Scientist: What surface does this 68-residue minibinder cover on its target, a GNAT family protein from Pseudomonadota?

The target is: MLYDSLPISDHELVELRPIVRSDIDRWYAYLSQPCVFEHTSWDLNSPEDLASHVLPLDGTSPEAMFRLAVSERASGLLVGTIGFHSVWPPDRRAELAYDLAPEIWGKGIGTHLVRLMVKWAHEHAGIARVQATVMPSNARSIAVLRNCGFEYEGLLRSYRVVRGRPGDFGMYSHIAGEP

The starting binder is: SDDDVIEELMERLKERLREAIAEPLDDILERWLLLQARYLEPTFAANGGNEEDIEEIRELIEEIAARR

Colleague: Mostly loops, with some strand and helix. The binder's first helix runs from target R21 along the L55 to P62 loop. Its second helix meets that loop too, and reaches the target's F66 to L68 strand and a patch around P89, W120 and A125. All structures and binding effects here are computed, and would take experiments to confirm.

Scientist: Can you tell me whether the binder replacement Q36→W improves affinity?

Colleague: No, predicted affinity drops. The glutamine hydrogen-bonds to the backbone of target S61 and rests against P62. Tryptophan trades both for contact with target A64, and the binder's first helix loses some of its hold on the loop. The starting binder remains the parent, the best design so far and the basis for the next.

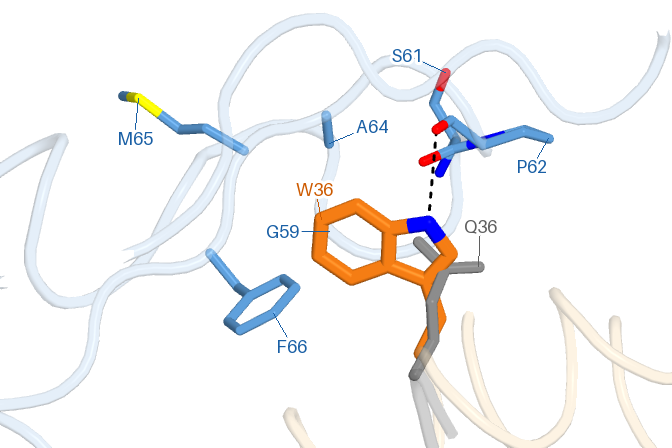
Binder Q36→W near target S61, P62 and A64, with the old side chain gray, the new one orange and target residues blue. The close-ups each come from a single predicted structure, whose polar contacts are dashed; only those that persist from model to model count as bonds in the text.

Scientist: Will the target be bound less tightly after T43→W?

Colleague: Yes, less tightly, by prediction. Threonine only grazes the target, whereas tryptophan hydrogen-bonds to the backbone at I19 and V54 and lies against V54, L55 and P56. But binder I6 and L9 lose target L55, so the ring may gain its place at its neighbours' expense.

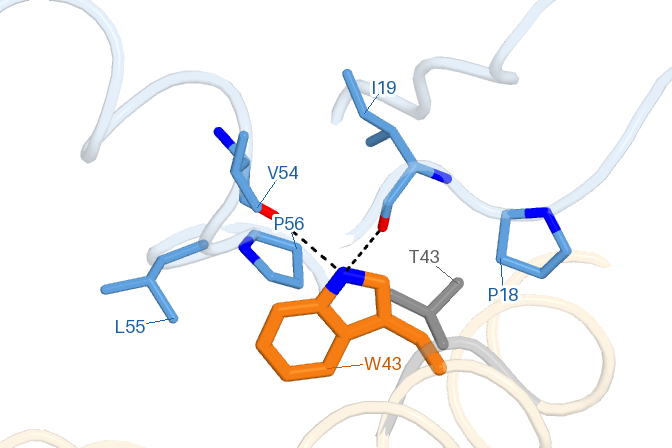
Binder T43→W with target I19, V54, L55 and P56.

Scientist: Sort R16→M into one of three bins: stronger binder, weaker binder, or no change.

Colleague: Weaker binder, as modelled. Arginine hydrogen-bonds to the backbone of target T60 and touches P62. Methionine leans on T60 but has no donor for that bond, which may explain the decline.

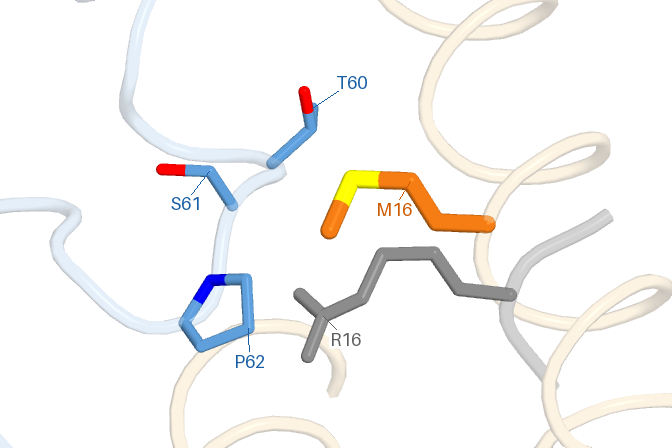
Binder R16→M with target T60, S61 and P62.

Scientist: Does Q36→F improve affinity?

Colleague: No, predicted affinity drops sharply. Phenylalanine reaches target A64 and V87 but, like tryptophan, gives up the S61 backbone bond. Added nonpolar contact seems a poor substitute for that polar link.

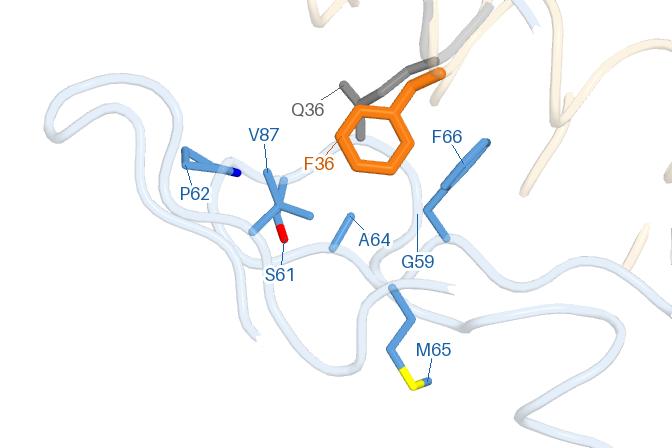
Binder Q36→F with target S61, P62, A64 and V87.

Scientist: Is the target held less tightly after L9→F with R16→Q?

Colleague: Yes, much less tightly in the prediction. At binder position 9, phenylalanine keeps target L55 and L57 but exchanges T60 for P56. The glutamine hydrogen-bonds to target T60 without reaching P62, and binder W32 loses its bond to the P62 backbone. Neither replacement can be blamed alone.

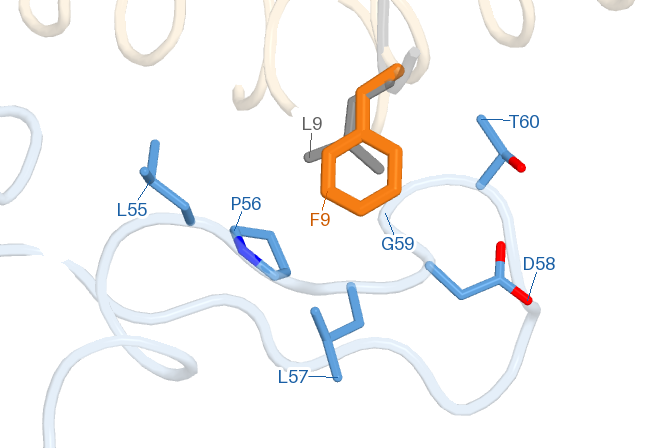
Binder L9→F with target L55, P56, L57 and T60.

Scientist: Which bin takes W32→M: stronger, weaker or unchanged?

Colleague: Weaker, as computed. Tryptophan spans target V87, P89 and A125 and hydrogen-bonds to the P62 backbone, while methionine retains only P89. This site probably suits a broad ring that carries a hydrogen-bond donor.

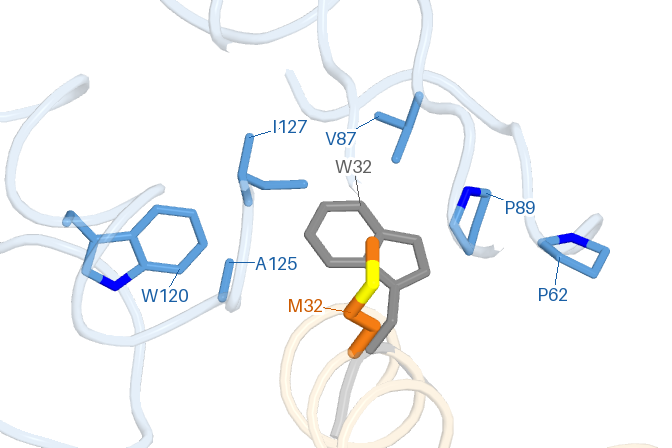
Binder W32→M with target P62, V87, P89 and A125.

Scientist: Would Y39→F raise affinity?

Colleague: No, predicted affinity is about steady, and the parent stays. Removing the hydroxyl removes a hydrogen bond to the backbone of target R67, but the ring still lies against F66, R67 and L68. That suggests the ring matters more than the hydroxyl.

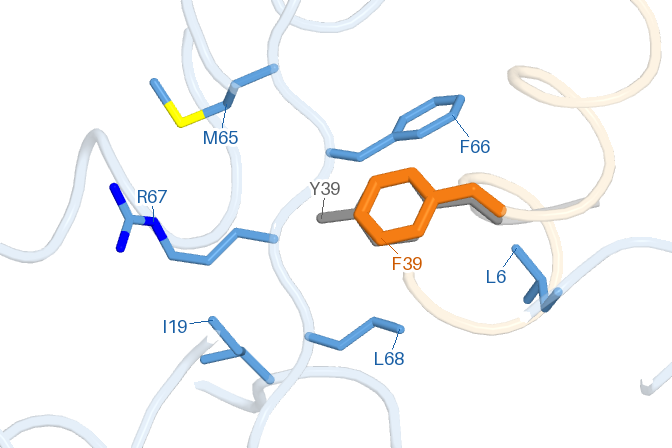
Binder Y39→F with target F66, R67 and L68.

Scientist: Will binding loosen with T43→W and F44→Y together?

Colleague: Yes, it is expected to loosen greatly. Tryptophan again bonds to the backbone of target I19 and V54. However, binder F44 rests on target L55, and the tyrosine replacing it finds no lasting partner. Binder R12 also loses its bond to the target L57 backbone.

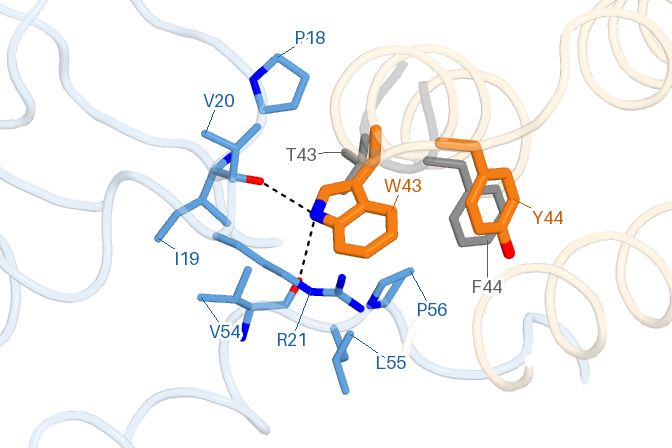
Binder T43→W and F44→Y with target I19, V54, L55 and P56.

Scientist: How would you sort I28→N with R31→H: stronger, weaker or unchanged?

Colleague: Stronger, by prediction. Isoleucine hardly reaches the target, while asparagine hydrogen-bonds to the P89 backbone and meets R92. Histidine keeps the arginine's contact with target A125 and adds a bond to the H124 backbone. These bonds plausibly outweigh the loss of binder R38's salt bridge to target D4, though the credit belongs to the pair. This design becomes the parent.

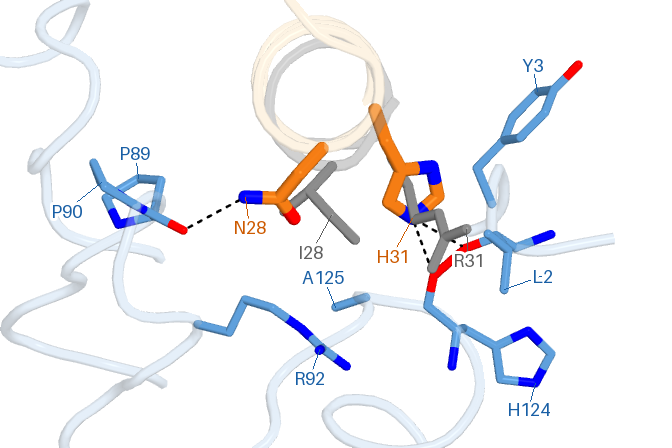
Binder I28→N and R31→H with target P89, R92, H124 and A125.

Scientist: On this parent, does Q36→W improve affinity?

Colleague: No, computed affinity falls steeply. Tryptophan touches target G59 in place of bonding to the S61 backbone, and binder L9 and L40 both lose target T60. The glutamine may help seat this loop against both helices.

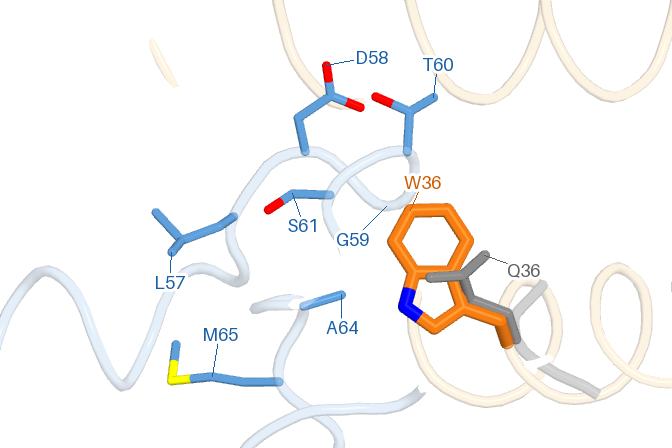
Binder Q36→W with target G59, T60 and S61.

Scientist: Will the target be bound less tightly after L35→V?

Colleague: No, more tightly, as modelled. Leucine contacts target D4, W120 and A125, and valine keeps just W120 and A125. A smaller nonpolar side chain may fit that patch without pressing on the charged aspartate, but no new contact explains the gain. V35 joins N28 and H31 in the parent.

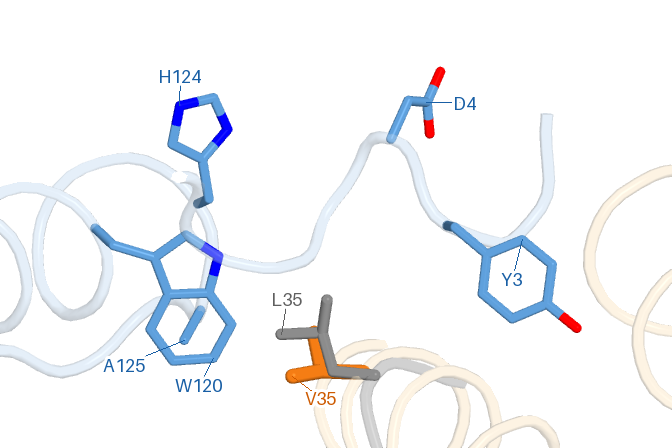
Binder L35→V with target D4, W120 and A125.

Scientist: Stronger, weaker or no change for L9→S with N28→E?

Colleague: Weaker, the prediction says. Serine gives up the leucine's packing against target L55, L57 and T60. Glutamate forms a salt bridge with target R92 but forfeits the P89 backbone bond. Either loss could be responsible, and the new charge pair does not rescue the design.

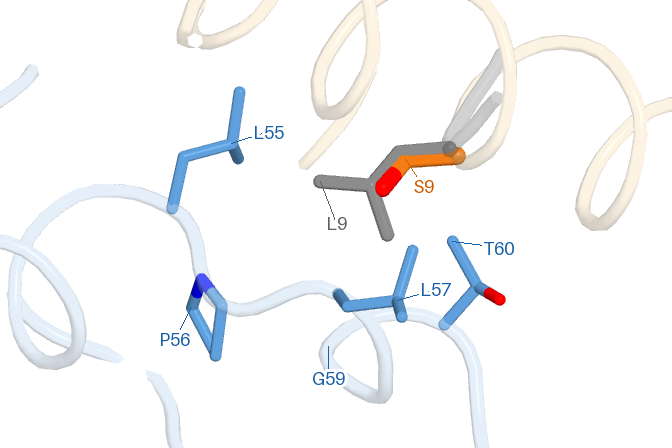
Binder L9→S with target L55, L57 and T60.

Scientist: Can you tell me whether V5→E improves affinity?

Colleague: No, expected affinity stays about level, so the parent keeps valine. Both side chains contact target L57, and the glutamate's carbon stem can presumably do the valine's job.

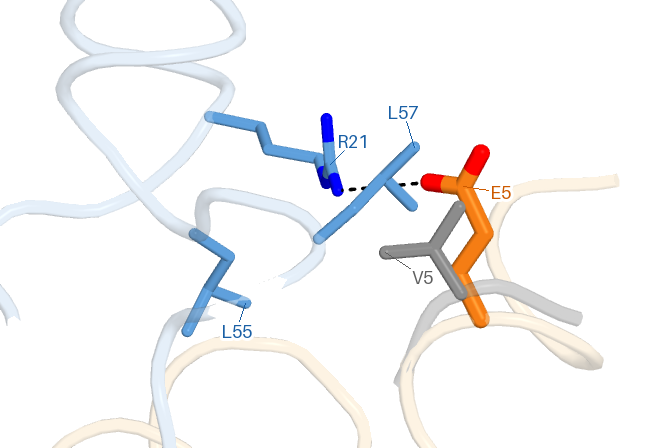
Binder V5→E with target R21, L55 and L57.

Scientist: Does the grip loosen after L9→A with L29→T?

Colleague: No, it is predicted to be about equally tight, and the parent is unchanged. Alanine largely withdraws from target L55, L57 and T60, and threonine from P89 and P90. Meanwhile binder N28 shifts its backbone bond from target P89 to P90, and binder W32 gains target F66. Those adjustments may compensate, or the leucines may matter less than their contacts suggest.

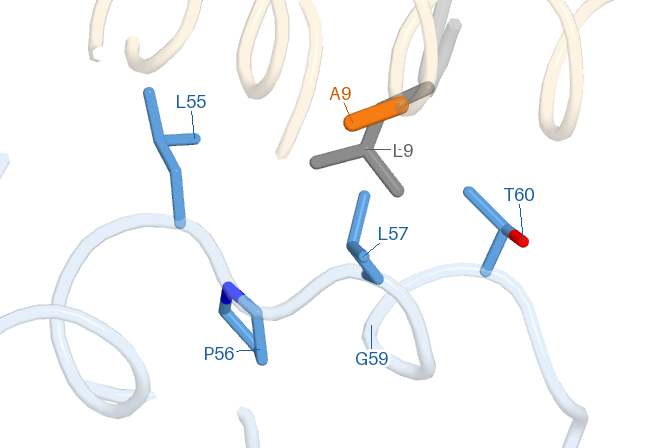
Binder L9→A with target L55, L57 and T60.

Scientist: Sort Y39→R with P42→A: stronger, weaker or no change.

Colleague: A much weaker binder, as computed. Tyrosine lies against target L6, F66, R67 and L68 and bonds to the R67 backbone, whereas arginine keeps only F66. Alanine loses the proline's contact with target Y3. Since phenylalanine is tolerated in an earlier parent, losing the ring is a plausible cause, though the replacements are not separated.

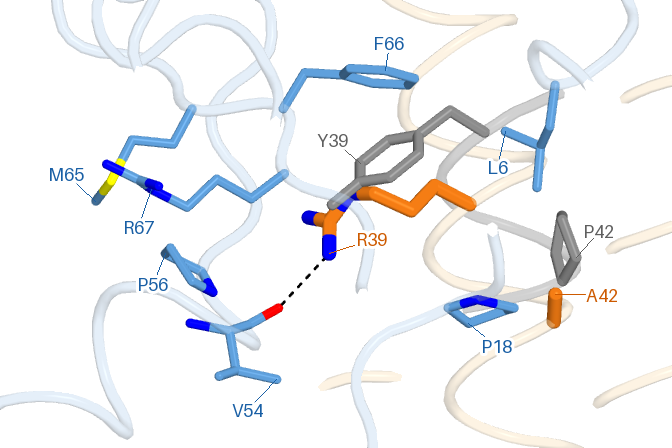
Binder Y39→R and P42→A with target L6, P18, F66 and R67.

Scientist: Does affinity improve with L9→W?

Colleague: No, predicted affinity drops a long way. Leucine sits among target L55, L57 and T60, but the tryptophan design cannot be placed reliably on the target, so its contacts are unknown. Excess bulk is only a guess at the reason.

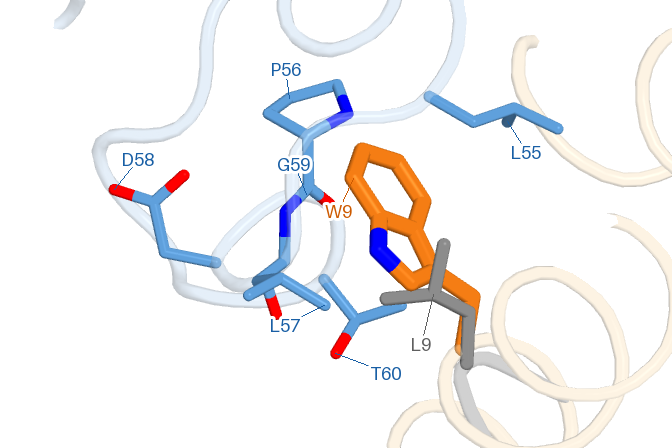
Binder L9→W, laid onto the parent's pose, with target L55, L57 and T60.

Scientist: Will the target be held less tightly after Q36→W with Y39→G?

Colleague: Yes, far less tightly in the prediction, and the binder sits differently. Glycine vacates the tyrosine's site. Tryptophan, lacking the glutamine's bond to target S61, takes up L6, F66 and L68, touches P18 and L55, and hydrogen-bonds to Y3. One well-surrounded side chain apparently cannot make up for a rearranged interface.

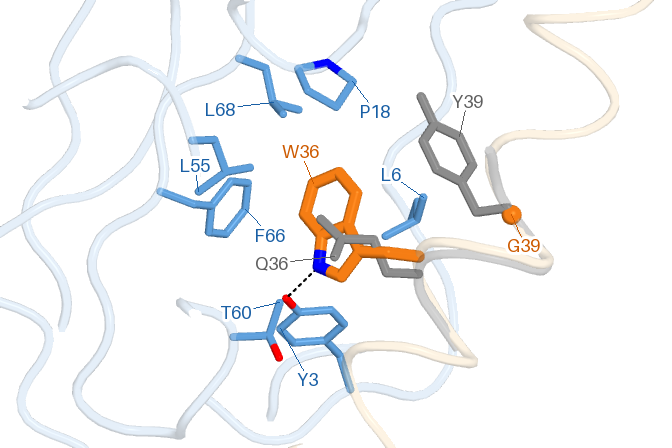
Binder Q36→W and Y39→G, with the old binder laid onto the new pose, beside target Y3, L6, F66 and L68.

Scientist: Which bin fits Q36→I: stronger, weaker or unchanged?

Colleague: Much weaker, as modelled. Isoleucine cannot make the glutamine's bond to target S61 and only brushes the nearby surface. Binder N28 also loses its bond to target P89. Isoleucine is far smaller than tryptophan, so the missing polar link looks a better common explanation at position 36 than bulk alone.

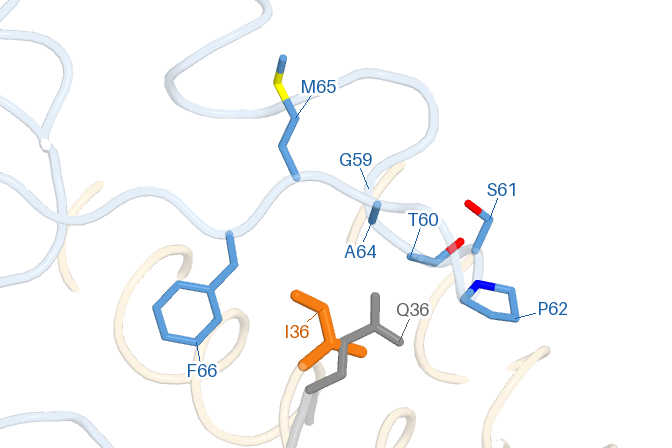
Binder Q36→I with target G59, S61, A64, M65 and F66.

Scientist: Which design comes out best overall?

Colleague: The one carrying I28→N, R31→H and L35→V. It is predicted to bind far better than the start, with a confidently modelled interface.

Its sequence is: SDDDVIEELMERLKERLREAIAEPLDDNLEHWLLVQARYLEPTFAANGGNEEDIEEIRELIEEIAARR

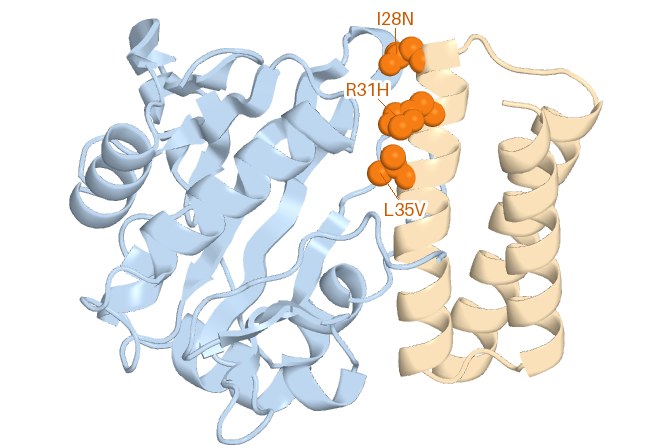
The whole final complex, with the target pale blue, the binder pale orange and the side chains from I28→N, R31→H and L35→V as orange spheres.

Scientist: So what does this target want from a binder?

Colleague: The predictions favor side chains that hydrogen-bond to its backbone, supported by well-fitted nonpolar packing. On the binder's second helix, that means glutamine at 36 for target S61, tryptophan at 32 for target P62, V87 and P89, and a tyrosine or phenylalanine ring at 39 for the target's F66 to L68 strand. They also favor binder N28 and H31 as a pair, bonding to target P89 and H124, and a compact valine at 35 against target W120 and A125. On the first helix, arginine at 16 is preferred for the target T60 backbone.

There is some freedom at binder position 5, and for alanine at 9 together with threonine at 29. The predictions argue against hydrophobic replacements at 36, tryptophan at 9 or 43, methionine at 16 or 32, and probably removing the ring at 39. Extra contact at one position tends not to pay when the binder's existing hold on the target's L55 to P62 loop suffers for it.